Scientist: How does a nanobody grip a surface where greasy side chains lie among lysines and exposed backbone? That is the problem posed by this HTH arsR-type domain-containing protein.

Target: MVQFVHPARQDITLAGVLAALADPARLMIVKSLIGQKDCMSCTAAAPCPDMAKSTLSNHFRVLREAGLIHTTKQGVEHRNAVRVADINARFPGLLKTILKHADE

Starting nanobody: QVQLVESGGGMVQPGGSLRLSCAASGFNSDEYRDSWVRRAPGKGPEWVSTIITLLGTTYYADSVKGRFTISRDNAKNTLYLQMNSLKPEDTALYYCARSPIGTGRPLDFDHWGQGTQVTVSS

Predicted complex (target, then binder):
């Protein structure tokens, strides 16, 4: 069983966040997790398949260890959530500004 | 504590328009997505529209796309749903709801209002 490593809010660093988001794939993962349009019409019983299959990728590990996402086990699947409250508490306005310019 | 209060419902003829409002207390809007959900008589909840303030994006159910517009007034902390070209099938109790960003569960709303009734009668 893989144990997920998540830093405490106060241990999240600016350098760690910026390094994790410098990769275009990780930036798109974060944006996709926030703007999950396909899940907005899902019923309560229908999981969002892309999230469960992506949990073990190296990209998700880097995001978790930087403090950008939190991964939990929910039944037989894993859920990833962006730690928006923690990033905003540490670096007000940073995440919003980065994502505003991440269209391409 | 977050509280959501809907208003602006009423009775309207088909083809008419209404604007719903949802006044919110509690101010972590970048951490949530704001949604309109409706419940027609004898039916379960149906997602209508969502705005994600963090991304500046809006989403609509196919049944309302092109007719409804979701918007938010940041200064008033108020969510709106402009409903045009109303049809009898839009008759429902309309709720605003707030859910955490990135959970993957639209029905996982943390907070609900009491709802405002919209009736479209021919």
């Amino acid at each position: 069983m893989v144990q997920f490593v998540h830093p405490a809010r106060q241990d999240i660093t600016l350098a760690g966040v910026l390094a994790a988001l410098a990769d275009p794939a990780r930036l798109m993962i974060v944006k996709s997790l926030i703007g999950q349009k396909d899940c907005m019409s899902c019923t309560a019983a229908a999981p969002c398949p892309d999230m469960a299959k992506s949990t073990l990728s190296n990209h998700f590990r880097v995001l978790r260890e930087a403090g950008l996402i939190h991964t939990t086990k929910q039944g037989v699947e894993h859920r990833n959530a962006v730690r928006v409250a923690d990033i905003n508490a540490r670096f007000p306005g940073l995440l919003k500004t980065i994502l505003k310019h991440a269209d391409e | 504590q977050v509280q959501l209060v809907e208003s602006g419902g009423g009775m309207v003829q088909p083809g008419g328009s209404l604007r719903l409002s949802c006044a919110a207390s509690g101010f972590n809007s970048d951490e949530y997505r704001d949604s309109w959900v409706r419940r027609a008589p004898g039916k379960g909840p149906e997602w209508v529209s969502t705005i994600i303030t963090l991304l500046g994006t809006t989403y609509y159910a196919d049944s309302v796309k092109g007719r409804f517009t979701i918007s938010r007034d940041n200064a008033k902390n108020t969510l709106y749903l402009q409903m045009n070209s109303l049809k009898p099938e839009d008759t429902a109790l309309y709720y605003c709801a707030r859910s955490p960003i990135g959970t993957g569960r639209p029905l996982d709303f943390d907070h609900w209002g009491q709802g405002t009734q919209v009736t479209v009668s021919s």

Colleague: All structures and binding effects here are computed, with no experimental test. Numbering runs sequentially along each chain, without an antibody scheme. Each round mutates the template, our best binder so far.

Scientist: Binder Glu31, in CDR1, rests on target Ala85, while Arg33 grazes target Gln36 and Met40. Does Glu31Asp with Arg33His improve binding?

Colleague: No, predicted binding is on a par, so the template stays. Asp31 keeps Ala85 and hydrogen-bonds to target Asn88, while His33 only brushes Met40. Gains and losses may cancel.

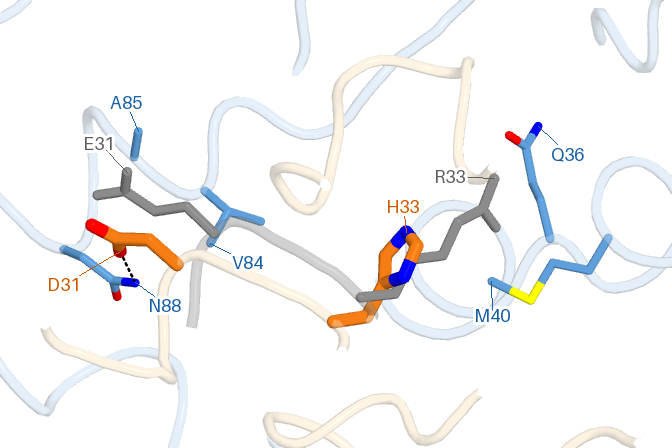
Glu31Asp and Arg33His near Met40, Ala85 and Asn88, with old side chains gray, new ones orange and target residues blue. Each close-up shows one of several predicted models, with close polar atoms joined by dashes; the discussion ignores those that don't recur across predictions.

Scientist: Leu55, in CDR2, lies against target Ile34 and Leu99. Does Leu55Arg reduce the hold?

Colleague: Yes, the predicted hold is greatly reduced. No reliable pose emerges, probably because a charge suits this greasy patch poorly.

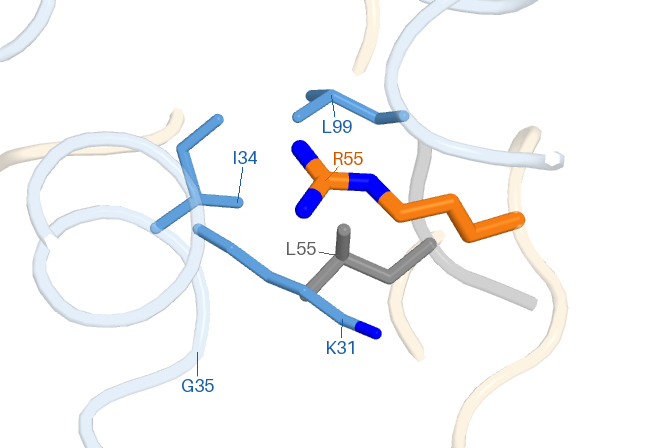
Leu55Arg, overlaid on the earlier pose, near target Ile34 and Leu99.

Scientist: Asp30, in CDR1, forms a salt bridge with target Lys96. Would Asp30Ile improve our hit?

Colleague: No, a large predicted setback. The pose becomes uncertain, plausibly because isoleucine cannot pair with the lysine's charge.

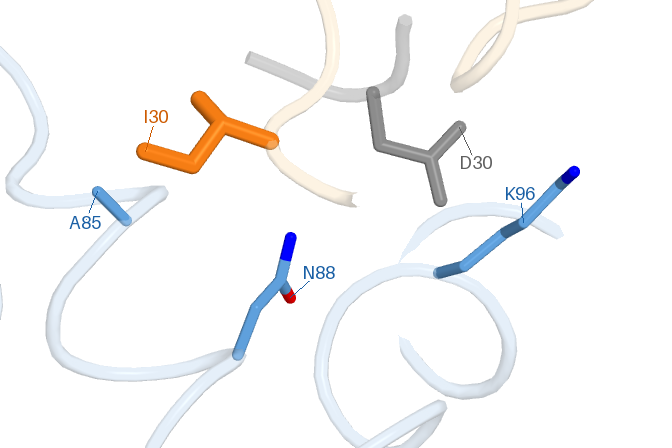
Asp30Ile, overlaid on the earlier pose, near target Lys96.

Scientist: Arg105, in CDR3, sits near another positive charge, target Arg79. How does Arg105Lys change binding?

Colleague: It leaves modelled binding about as is. Lysine grazes target Cys39 and Arg79, and retains the charge.

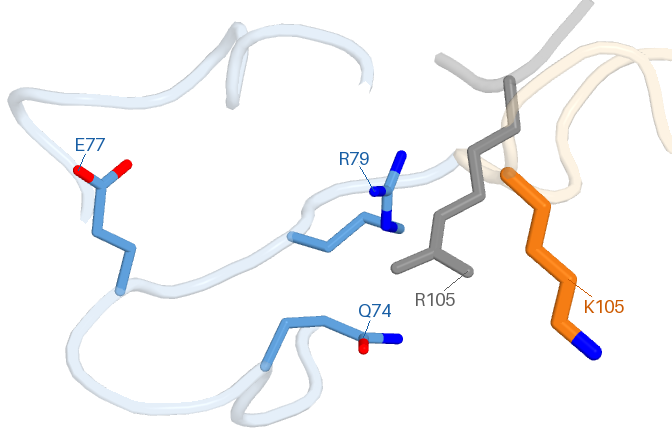
Arg105Lys near target Glu77 and Arg79.

Scientist: Glu31 touches target Ala85, and CDR3's Ile101 touches target Ile34. Is the interaction reinforced by Glu31Asp with Ile101Val?

Colleague: Yes, it is predicted to be reinforced, and this becomes the template. Asp31 adds the bond to target Asn88, and Val101 meets target Val84. Either could help, since neither is tested alone.

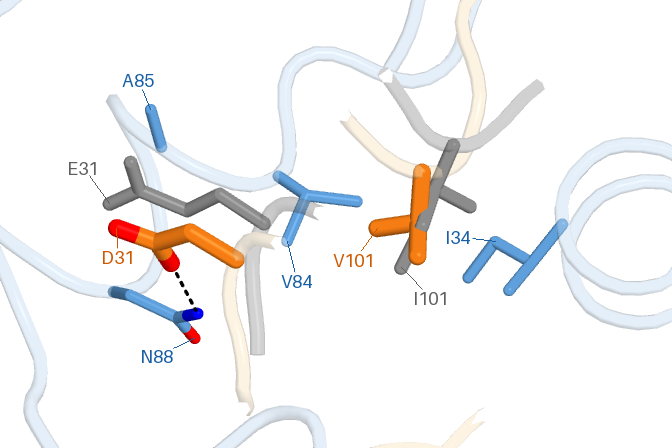
Glu31Asp and Ile101Val near target Ile34, Val84 and Asn88.

Scientist: Thr53, in CDR2, just reaches target Lys96. What does Thr53Pro mean for engagement?

Colleague: Stronger predicted engagement, so the template takes it. Proline also only skims Lys96, leaving contacts uninformative. It may stiffen the loop in a useful shape.

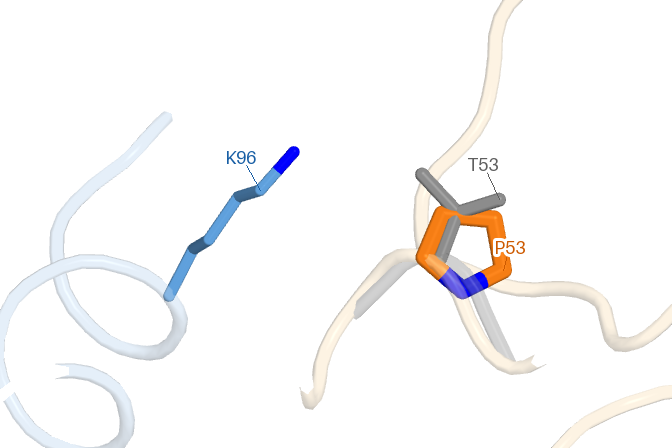
Thr53Pro near target Lys96.

Scientist: Phe109, in CDR3, brushes target Cys42. Does Phe109Tyr bind better than the template?

Colleague: No, computed binding declines. Tyrosine brushes target Asp38 instead, but such faint contacts don't explain the loss.

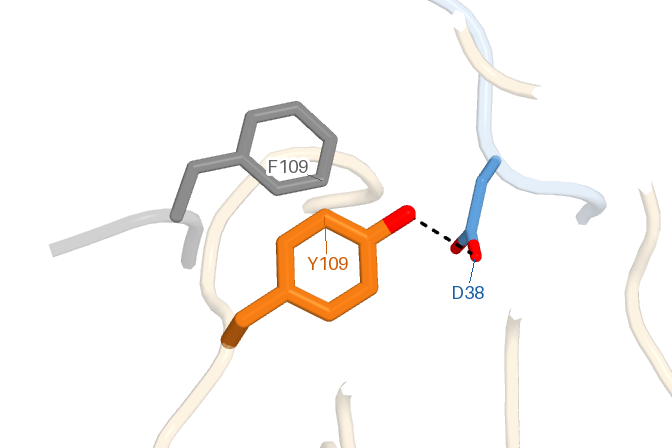
Phe109Tyr near target Asp38, with the old binder overlaid on the new pose.

Scientist: Gly102, in CDR3, hydrogen-bonds backbone to backbone with target Val82. Does Gly102Phe loosen the hold?

Colleague: Yes, the modelled hold drops sharply. There is no dependable pose, and I suspect the ring crowds that close backbone approach.

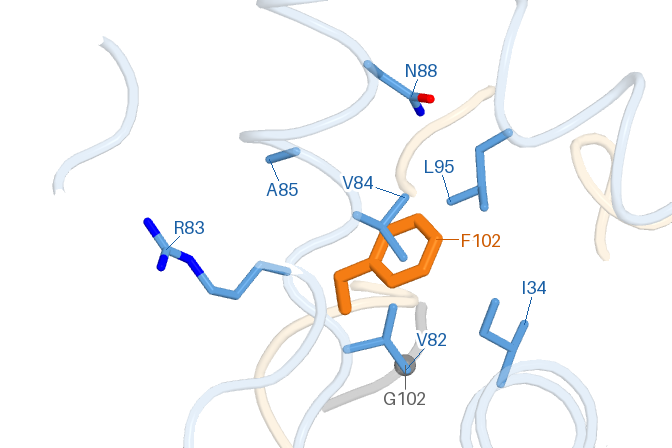
Gly102Phe, overlaid on the earlier pose, near target Val82 and Val84.

Scientist: Beside that bonded glycine, Thr103 skims target Arg79, Asn80 and Ala81. Would Gly102Leu with Thr103Arg be an improvement?

Colleague: No, a major predicted setback, without a trustworthy pose. Leucine's bulk or arginine's charge could be responsible, but this round cannot separate them.

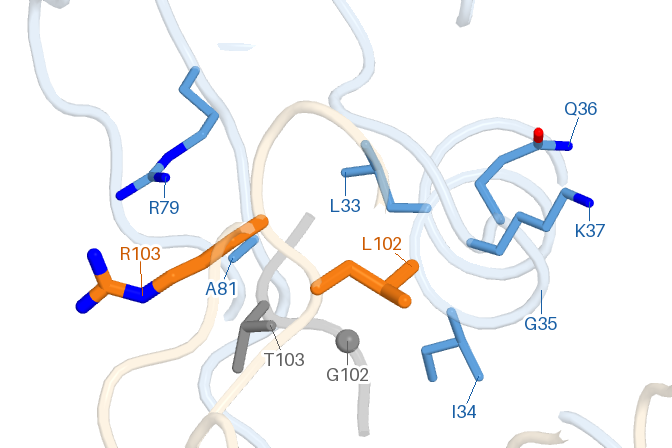
Gly102Leu and Thr103Arg near target Ile34, Arg79 and Ala81.

Scientist: How does Gly102Leu alone, at the position bonded to target Val82, change binding?

Colleague: It severely erodes predicted binding, again leaving the pose unresolved. Leucine is enough to do the damage, perhaps by obstructing the backbone pairing.

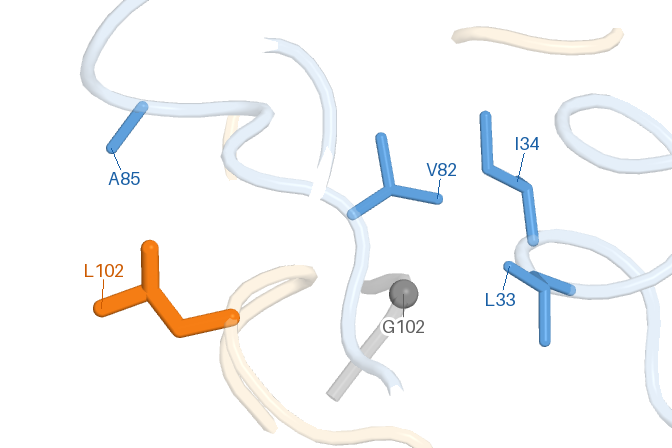
Gly102Leu, overlaid on the earlier pose, near target Ile34 and Val82.

Scientist: The template's Val101 nestles against target Ile34 and Val84. Is Val101Pro likely to reinforce the interaction?

Colleague: No, it is predicted to undermine it badly. The pose shifts, Pro101 has no stable contact, and Gly102 loses its bond to target Val82. Proline's ring probably distorts the loop.

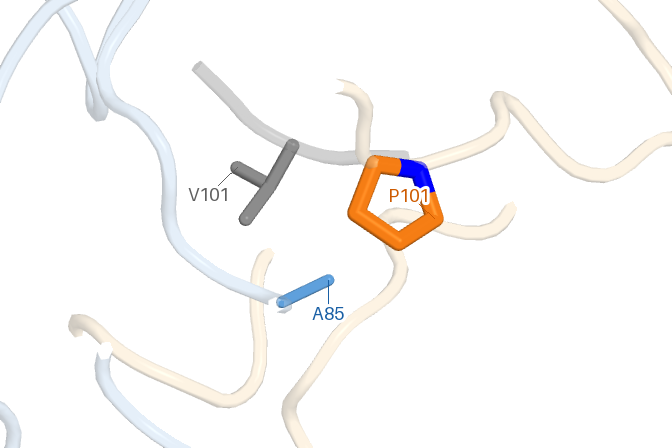
Val101Pro near target Ala85, with the old binder overlaid on the new pose.

Scientist: In CDR3, Gly104's backbone hydrogen-bonds to target Arg79, and Leu107 leans on target Met40. What follows from Gly104Gln with Leu107Trp?

Colleague: Much weaker predicted engagement. Gln104 bonds to target Asn80's backbone and Trp107 keeps Met40, but binder Leu54 loses target Leu95. Added bulk at either position might unsettle the fit.

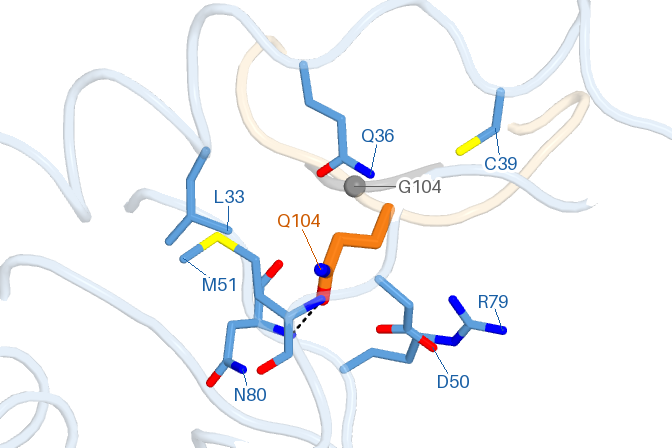
Gly104Gln near target Arg79 and Asn80.

Scientist: Binder Asp34, in CDR1, has no lasting target contact. Does Asp34Glu improve binding?

Colleague: Yes, predicted binding improves, and the mutation joins the template. Glutamate has no lasting contact either, so the interface doesn't explain the gain.

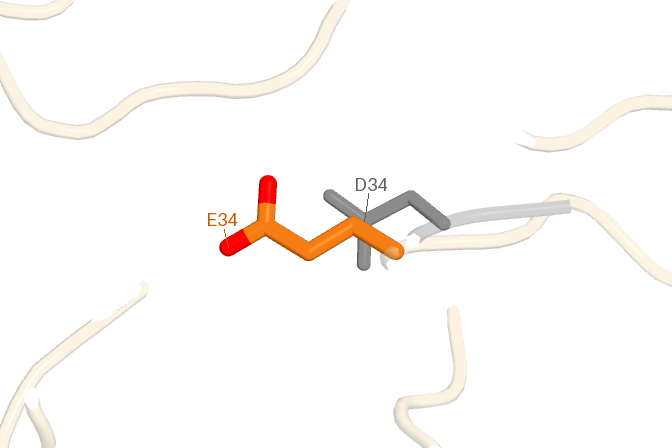
Asp34Glu, with no target residue close enough to draw.

Scientist: Does Val101Glu, replacing the valine against target Ile34 and Val84, reduce the hold?

Colleague: Yes, the computed hold is reduced. Glutamate touches target Val82 and Val84 and bonds to Val82's backbone, but leaves Ile34. Partly burying a charge probably costs more than that bond repays.

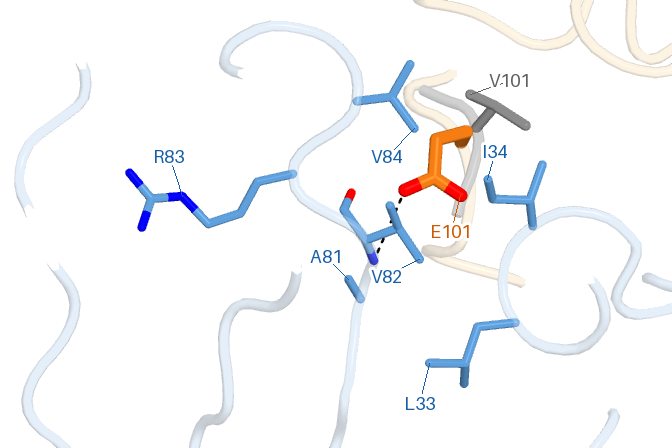
Val101Glu near target Ile34, Val82 and Val84.

Scientist: Gly102 still pairs with target Val82. Would Gly102Asp improve our hit?

Colleague: No, a lateral change in the predictions, so glycine stays. Aspartate lies against target Arg83 and bonds to the backbone of Val84 and Ala85. These polar bonds, unavailable to leucine or phenylalanine side chains, may replace the lost pairing.

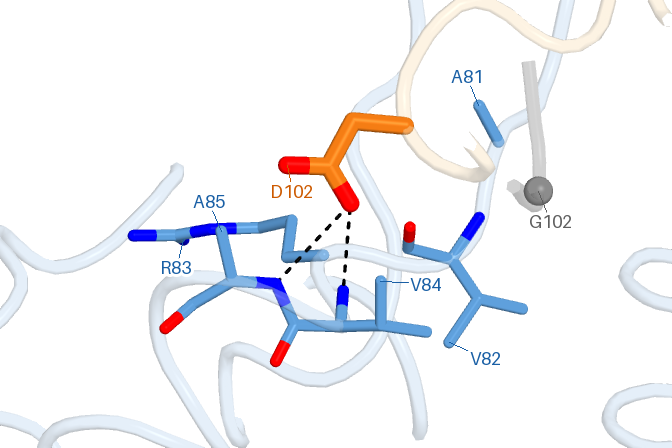
Gly102Asp near target Arg83, Val84 and Ala85, with the old binder overlaid on the new pose.

Scientist: Arg105 now grazes target Gln36. How does Arg105Ser change binding?

Colleague: Expected binding is essentially unchanged, and arginine stays. Serine finds no regular partner, suggesting this side chain contributes little.

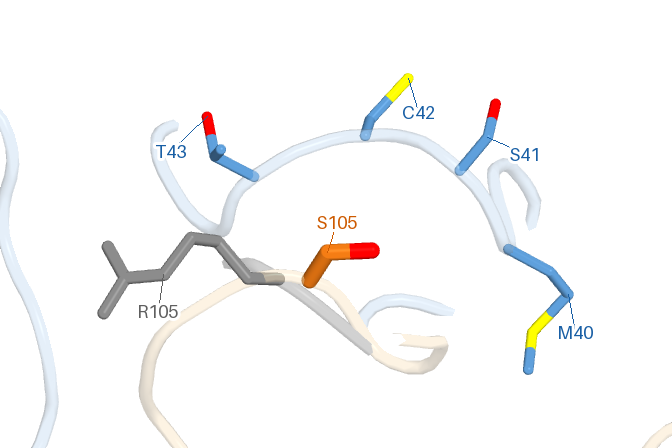
Arg105Ser near target Met40 and Cys42.

Scientist: CDR2's Tyr59 bonds to target Gly35's backbone and rests on target Lys37 and Met40. Val101 touches target Ile34 and Val84. Does Tyr59Phe with Val101Tyr reinforce the interaction?

Colleague: No, the modelled interaction is undermined. Phe59 merely grazes Gly35. Tyr101 keeps valine's partners and takes over Gly102's bond to target Val82. Despite new bonds to the backbone of target Leu33 and Ile34, the missing hydroxyl or added bulk may be costly.

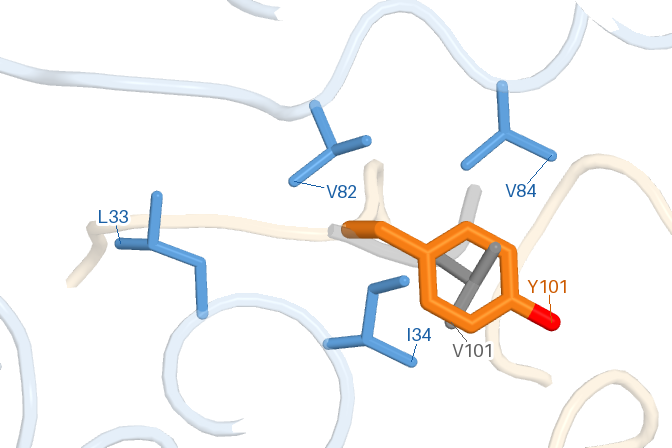
Val101Tyr near target Ile34, Val82 and Val84.

Scientist: Leu55 still sits against target Ile34 and Leu99. What do you expect from Leu55Tyr?

Colleague: Far weaker predicted engagement. Tyrosine keeps Leu99 but trades Ile34 for target Lys31, and binder Tyr59 loses target Lys37. The larger, more polar ring probably fits this patch poorly.

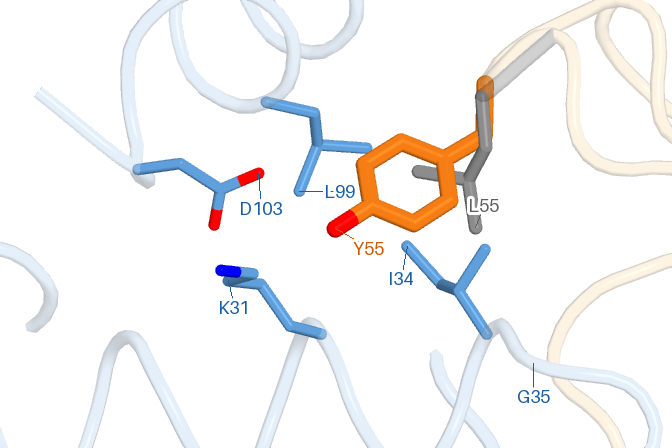
Leu55Tyr near target Lys31, Ile34 and Leu99.

Scientist: Which design comes out best?

Colleague: The one carrying Glu31Asp, Asp34Glu, Thr53Pro and Ile101Val. It is predicted to bind far better than the start, with a confidently modelled interface.

Its sequence: QVQLVESGGGMVQPGGSLRLSCAASGFNSDDYRESWVRRAPGKGPEWVSTIIPLLGTTYYADSVKGRFTISRDNAKNTLYLQMNSLKPEDTALYYCARSPVGTGRPLDFDHWGQGTQVTVSS

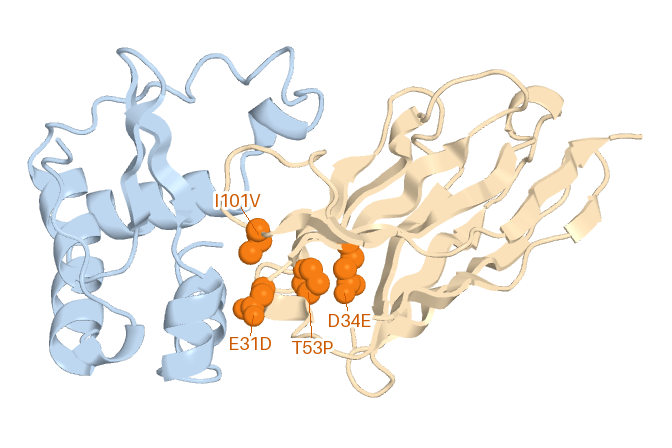
The whole final complex, with the target pale blue, the binder pale orange and side chains that differ from the start as orange spheres.

Scientist: So what does this target want from a binder?

Colleague: The predictions favor aliphatic side chains at binder positions 52, 54, 55 and 101, covering the patch formed by target Ile34, Val84 and Leu99. Binder Trp47, Thr50, Tyr59 and Pro106 gather around target Met40. Polar anchors complete the fit: Asp30 to target Lys96, Asp31 to target Asn88, Tyr59 to target Gly35, and Gly102's backbone to target Val82. Binder Pro53 and Glu34 are favored too, for reasons the contacts don't reveal.

They argue against a greasy replacement for Asp30, arginine or tyrosine at 55, proline or glutamate at 101, and tyrosine at 109. At 102 they favor glycine or aspartate, which can each hydrogen-bond to the target's backbone, over bulky hydrophobic side chains.